Interviewer: What is the target, and where does the binder sit on it?

Designer: It is a fungal glutaredoxin, from Dikarya. A 67-residue minibinder lays its second and third helices against a site made mostly of helices and their adjoining loops. The structures are computer models, and every effect on binding is predicted from them, not measured.

Interviewer: The target sequence is: MLSVAQLRLLSDATRQAIDKAVASAPVVLFMKGTPETPQCGFSRASIQILGIQGVDPNKFAAFNVLEDAELRTGIKEYSDWPTIPQLYVDKEFVGGCDILVSMHQNGELAKMLEEKKVLAPADATEGESEK

The starting binder is: SVEKEARKYLKEFEELYEEYVRSGAAKYISGLLFNYMFLKKIKHLSKEVRHRLRLKQFEYLLEEDKQ

Modelled complex:
Amino acid sequence: MLSVAQLRLLSDATRQAIDKAVASAPVVLFMKGTPETPQCGFSRASIQILGIQGVDPNKFAAFNVLEDAELRTGIKEYSDWPTIPQLYVDKEFVGGCDILVSMHQNGELAKMLEEKKVLAPADATEGESEK
Amino acid sequence: SVEKEARKYLKEFEELYEEYVRSGAAKYISGLLFNYMFLKKIKHLSKEVRHRLRLKQFEYLLEEDKQ
């Protein structure tokens, strides 16, 4: 178990905020910039991959770490992963850009997203069924 | 063939993406949503063709990003 000194690198308030962010949607991306205006090539590549795979926009949330220095530092400590972007699915860290690119290329990303049921419906032309 | 069919839909994707950028629609429709809307056109394709196409779409977008 980590000592109290080691845990103090990530404040309780920051940890709670990140917990809420990763729980806010089934698919969560911490990135530099926004999905509309990514501000680094790795973040752009990651959002492009998610779009190409067909992630349902209603199941996706993005957080721009450039707007919050505590978030930028904290998310790296939270995941124990040193780079941005970072993808979470069902609150579990999946990887950064390099991992997403590899999984995209070998087909594993498509399998995971389908299994997690976060892809847009194959037949969205029927519209959403009545509740 | 898988390659030929993927190239056909890639050309259509490229044309739609260029208009999406040129028209200024990117300020209203994120890249995620744009790609999601394209999926309706390709949902009938085999897994093999879709996988090949997705690789080509990513390569295309990376090249466009250099501009």

What does changing binder Leu33 to Gln and Asn35 to Val do to affinity?

Designer: Both are in helix 2, where Leu33 grazes target Pro57 and Asn35 rests against target Gly51 and Ile52. Predicted affinity falls sharply. This candidate has no reliable pose, and neither mutation can be blamed alone. The start remains our baseline, the best design so far.

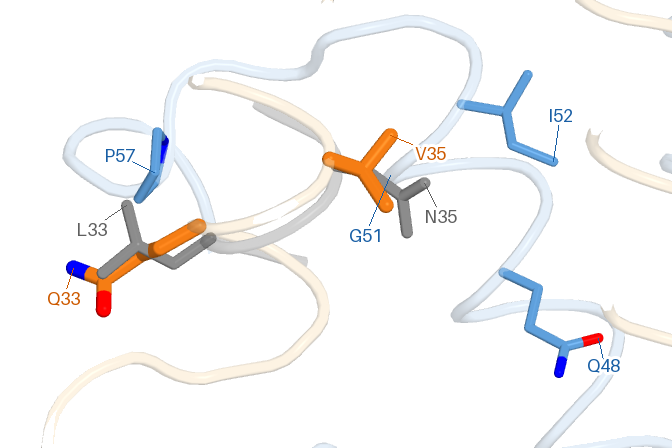
Leu33 to Gln and Asn35 to Val near target Gln48, Gly51, Ile52 and Pro57, with old side chains gray, new ones orange and target residues blue. Each close-up shows one of several predicted models, with close polar atoms joined by dashes; some don't hold up in repeat predictions, and the text doesn't count them.

Interviewer: Any binding penalty from Leu55 to Asp?

Designer: Leu55, in binder helix 3, lies against target His104 and Gln105. Yes, a penalty is predicted, so Leu stays. The binder's placement becomes uncertain, but a short, charged side chain plausibly covers that surface less well than leucine.

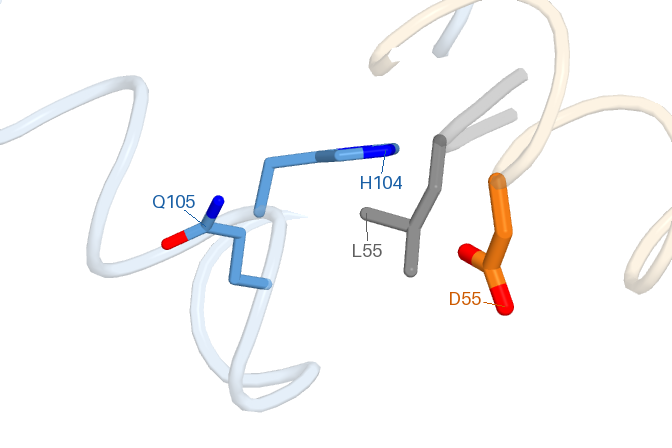
Leu55 to Asp beside target His104 and Gln105.

Interviewer: Would a Leu32 to Phe candidate be preferred over the baseline?

Designer: Leu32, in helix 2, meets target Leu50, Pro57 and Phe60. Yes, Phe is predicted to bind better, and it joins the baseline. The ring keeps those partners and adds target Ile47, Gly51 and Val55, so in this setting it may fill the hydrophobic patch more fully.

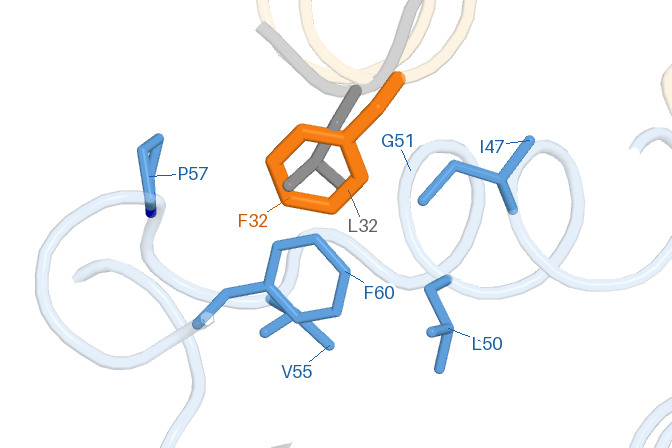
Leu32 to Phe among target Ile47, Leu50, Gly51, Val55, Pro57 and Phe60.

Interviewer: Would Phe32 to Met compromise the binder's hold?

Designer: Phe32 spans that whole patch. Yes, the modelled hold weakens, and Phe stays. Met reaches only target Ile47, Leu50 and Phe60, and its flexible chain may cost more to fix in place.

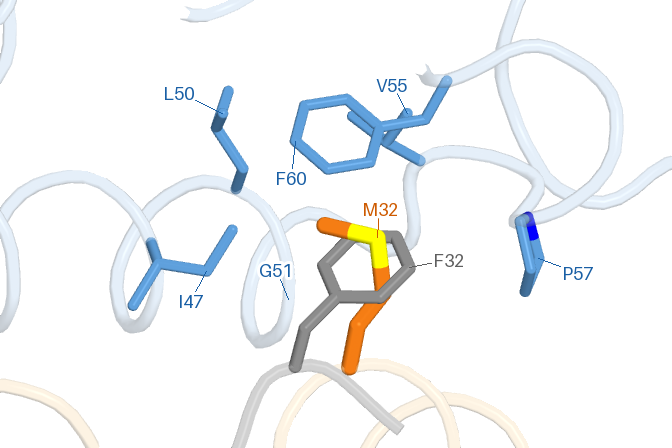
Phe32 to Met among target Ile47, Leu50, Pro57 and Phe60.

Interviewer: Should Leu39 to Ile go into affinity maturation?

Designer: Leu39, further along helix 2, touches Gly54 in a target loop. Yes, it boosts predicted binding and is carried forward. Ile touches the same glycine, while binder Tyr36 gains contact with target Asp56. Perhaps a side chain with less reach lets its neighbors settle closer.

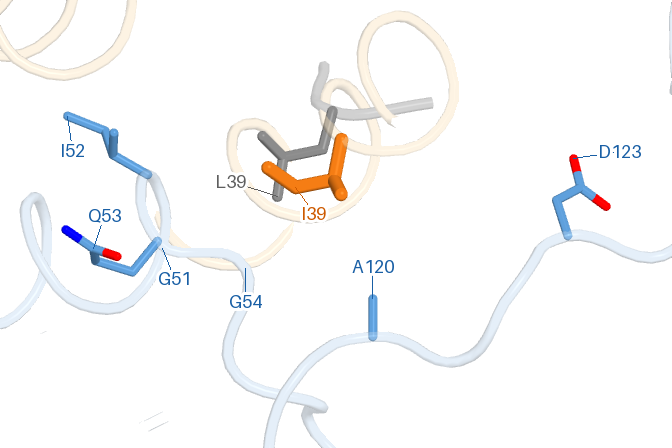
Leu39 to Ile near target Gly51, Ile52 and Gly54.

Interviewer: What do Gly31 to Ile and Lys43 to Arg together do to affinity?

Designer: Gly31, in helix 2, has no steady partner, and Lys43, in a loop, touches target Ala122. The pair raises computed affinity, and both enter the baseline. Ile31 meets target Gln48, and Arg43 lies against target Asp123. Binder Ser30 gains target Pro35, though binder Tyr36 and Leu61 lose target Asp56 and Ile52, respectively. Added nonpolar surface or arginine's reach toward an acid could help, but the credit cannot be divided.

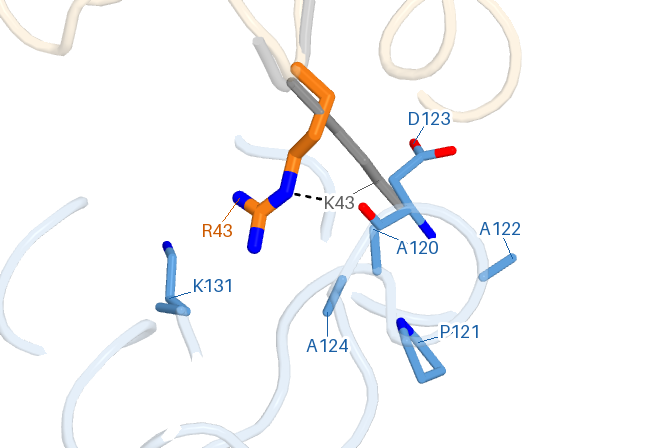
Lys43 to Arg near target Ala122 and Asp123.

Interviewer: Is there a binding penalty for Lys40 to Ile?

Designer: Lys40, in helix 2, makes no lasting target contact. No penalty is predicted, and no bonus either, so Lys stays. Ile just brushes target Ala120. Gains elsewhere, including a hydrogen bond from binder Asn35 to the target's Gln48 backbone, may be offset by binder His51 losing its bond to the target's Gln105 backbone.

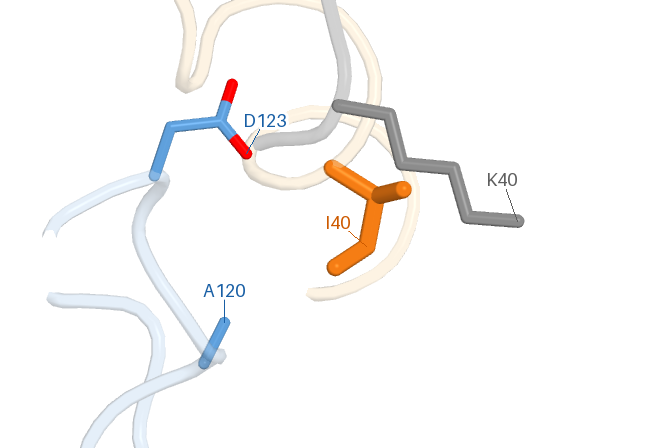
Lys40 to Ile near target Ala120 and Asp123.

Interviewer: Would Ser30 to Asn be preferred for engaging the target?

Designer: Ser30 sits in a binder loop against target Pro35 and Glu36. No, neither version is predicted to bind better, and the baseline stands. Asn keeps both contacts and adds a hydrogen bond to that glutamate, which may merely replace bonds to water.

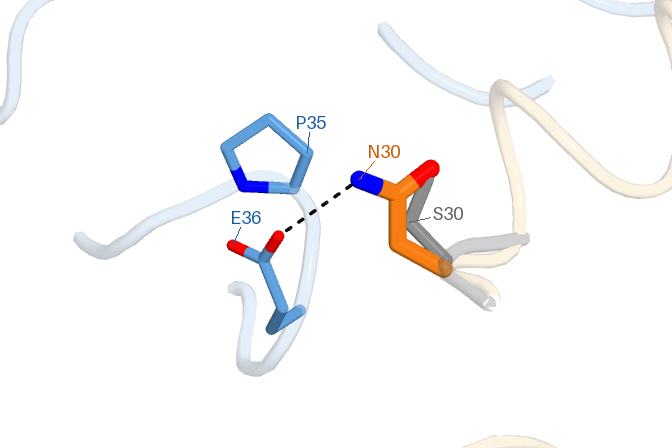
Ser30 to Asn beside target Pro35 and Glu36.

Interviewer: Would Ser30 to Tyr with Leu55 to Gln loosen the hold?

Designer: The serine contacts target Pro35 and Glu36, and the leucine target His104 and Gln105. Yes, the expected hold is far weaker, and both mutations are dropped. No dependable pose emerges. Crowding at the loop and lost nonpolar contact on helix 3 are both possible causes.

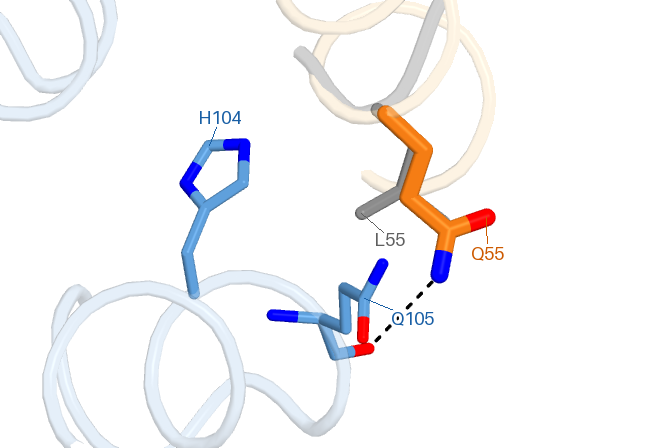
Leu55 to Gln beside target His104 and Gln105.

Interviewer: Does Ser30 to Phe, on its own, belong in affinity maturation?

Designer: It replaces the same small residue facing target Pro35 and Glu36. No, it badly undermines predicted binding, so Ser stays. Phe only skims the glutamate. Binder Ile31 loses target Gln48 and binder Tyr36 loses target Gly54, although binder Leu61 regains target Ile52. The bulky ring may nudge helix 2 out of position.

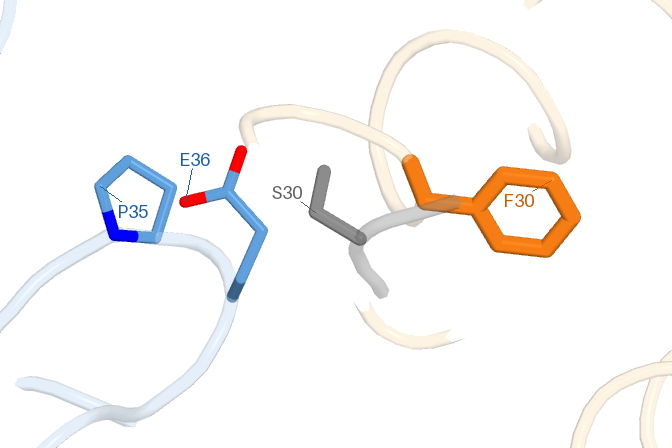
Ser30 to Phe beside target Pro35 and Glu36.

Interviewer: How does affinity respond to Ser30 to Val plus Leu55 to Tyr?

Designer: Ser30 still adjoins target Pro35 and Glu36, and Leu55 covers target His104 and Gln105. Predicted affinity drops steeply, and neither mutation is kept. Without a trustworthy pose, contacts cannot explain the loss or show which mutation causes it.

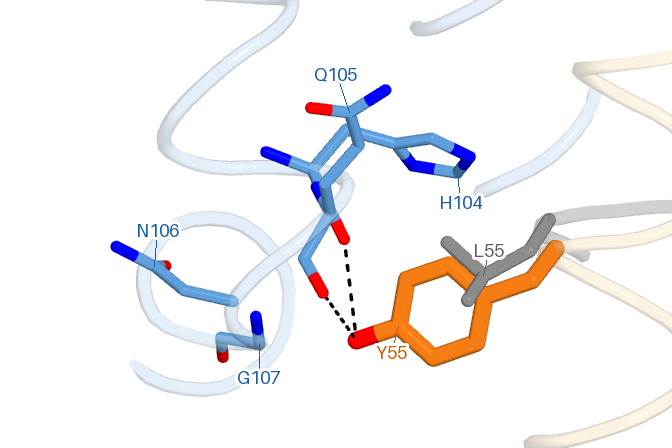
Leu55 to Tyr near target His104, Gln105, Asn106 and Gly107.

Interviewer: Any cost to binding from Lys40 to Arg?

Designer: Lys40 has no regular partner on the target. The prediction shows neither cost nor benefit, so Lys remains. Arg finds no partner either, though binder Asn35 gains its bond to the target's Gln48 backbone. This position seems peripheral.

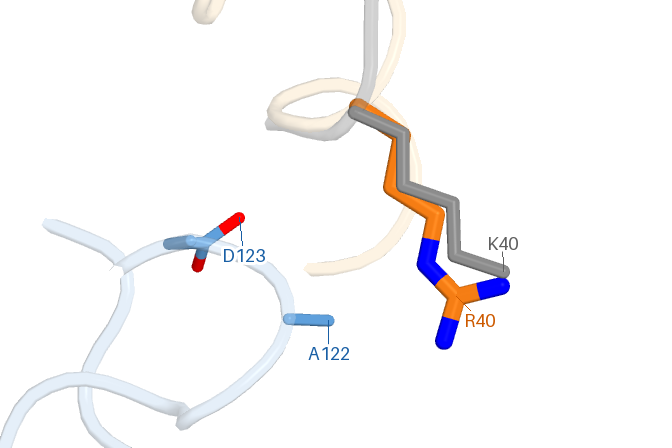
Lys40 to Arg near target Ala122 and Asp123.

Interviewer: Would an Ile39 to Ala candidate be chosen over the baseline?

Designer: Ile39 leans on target Gly54. Yes, Ala is predicted to bind better, making this the new baseline. Ala only lightly touches target Gly51, Ile52 and Gly54. However, binder Tyr36 now forms a backbone-to-backbone hydrogen bond with target Gly51 and regains target Asp56, while binder Asn35 bonds to the target's Gln48 backbone. Less bulk probably lets helix 2 draw close to a surface where glycines leave the backbone exposed.

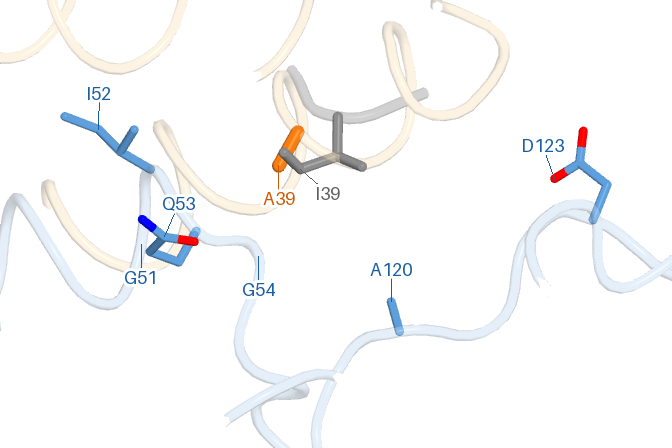
Ile39 to Ala near target Gly51, Ile52 and Gly54.

Interviewer: Is Asn35 to Ile likely to compromise the hold?

Designer: Asn35 has that bond to target Gln48 and touches target Gly51 and Ile52. It is unlikely to, as the modelled hold is about the same, and Asn stays. Ile contacts all of them without the hydrogen bond, and binder Arg54 gains target Gln53. Binder Tyr36 loses its backbone bond, and binder Ile31 and Phe32 shed some contact. Nonpolar packing may make up for the losses.

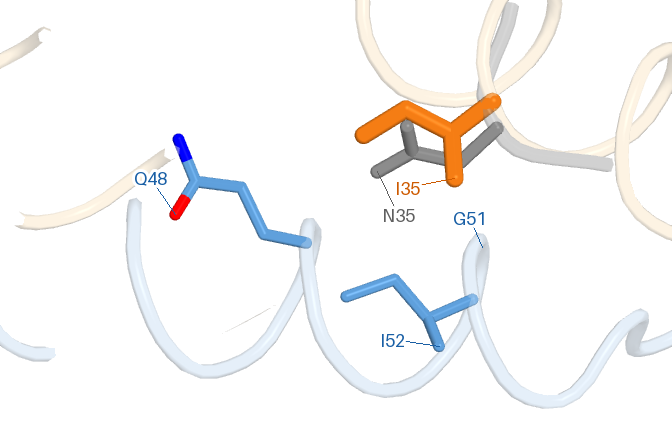
Asn35 to Ile beside target Gln48, Gly51 and Ile52.

Interviewer: Should Arg54 to Glu be included in affinity maturation?

Designer: Arg54, in helix 3, rests on target Ile52 and hydrogen-bonds through its own backbone to target His104. The mutation is optional, since predicted binding is essentially unaffected, and the baseline keeps Arg. Glu preserves both interactions, presumably because neither depends on charge.

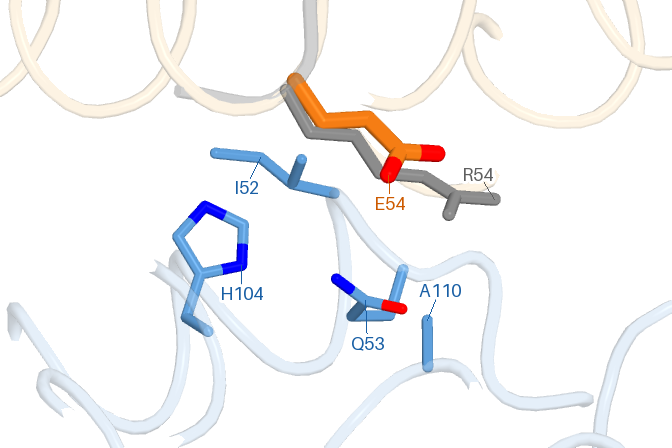
Arg54 to Glu near target Ile52, Gln53 and His104.

Interviewer: What happens to affinity with Asn35 to Gly?

Designer: That removes the side chain facing target Gln48, Gly51 and Ile52. Computed affinity hardly moves, and Asn is retained. Gly has only faint contact with target Gly51 and Ile52, while binder Leu61 picks up the latter. Asparagine's hydrogen bond appears dispensable.

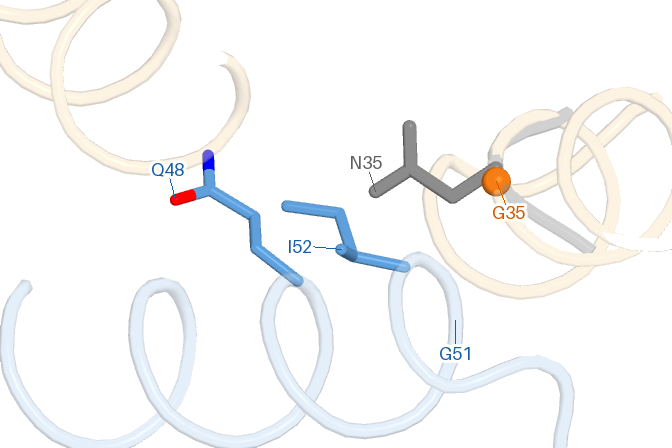
Asn35 to Gly beside target Gln48, Gly51 and Ile52.

Interviewer: Any penalty from taking Phe32 back to Leu?

Designer: Phe32 covers target Ile47, Leu50, Gly51, Val55, Pro57 and Phe60. None is predicted, nor any bonus, so Phe stays. Leu keeps only target Ile47, Leu50 and Phe60, so the contacts don't explain the tie. The ring's earlier advantage may depend on the surrounding binder residues, some of which have since changed.

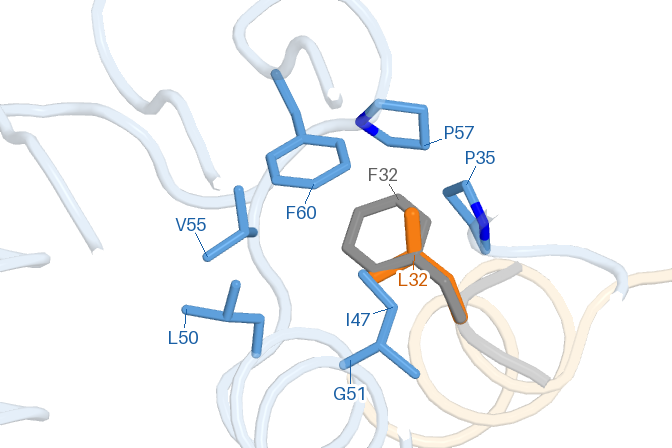
Phe32 to Leu among target Ile47, Leu50, Pro57 and Phe60.

Interviewer: Which candidate is best overall?

Designer: The one combining Gly31 to Ile, Leu32 to Phe, Leu39 to Ala and Lys43 to Arg. It is predicted to bind far better than the start, and its interface is modelled with confidence.

Its sequence is: SVEKEARKYLKEFEELYEEYVRSGAAKYISIFLFNYMFAKKIRHLSKEVRHRLRLKQFEYLLEEDKQ

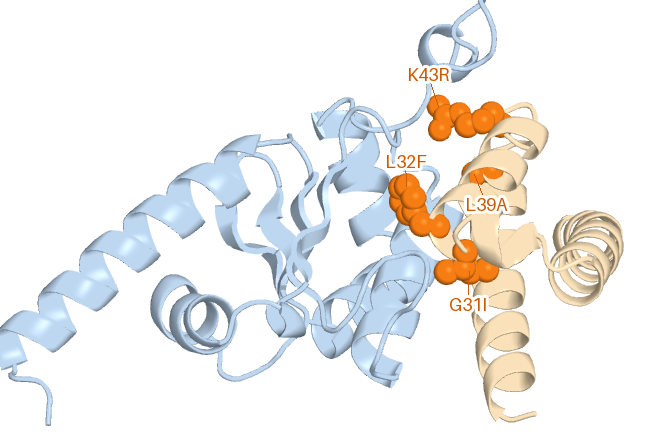
The final complex, with the target pale blue, the binder pale orange and side chains that differ from the start as orange spheres.

Interviewer: So what does this target want from a binder?

Designer: On helix 2, the predictions favor a hydrophobic residue at 32 against target Ile47, Leu50 and Phe60. Phe covers the most, Leu matches its predicted binding in the final setting, and Met falls short in an earlier one. They favor a small residue at 39, apparently so that binder Tyr36 can lie close along target Gly51 and the following loop. Binder Ile31 and Arg43 are favored as a pair, and loop position 30 suits a small polar residue, Ser or Asn.

On helix 3, they favor Leu at 55 against target His104 and Gln105. Binder Phe58 sits among target Ala45, Ile49, Ile52, Val101 and His104, while binder Lys47 and Asp65 form salt bridges with target Glu114 and Arg44, respectively, though no candidate tests those three positions.

Binder positions 40 and 54 tolerate the substitutions tried, and 35 accepts Ile or Gly. The predictions argue against a bulky ring at 30 and Asp at 55. They also disfavor Gln33 with Val35, Tyr30 with Gln55, and Val30 with Tyr55, although those mutations are judged only as pairs.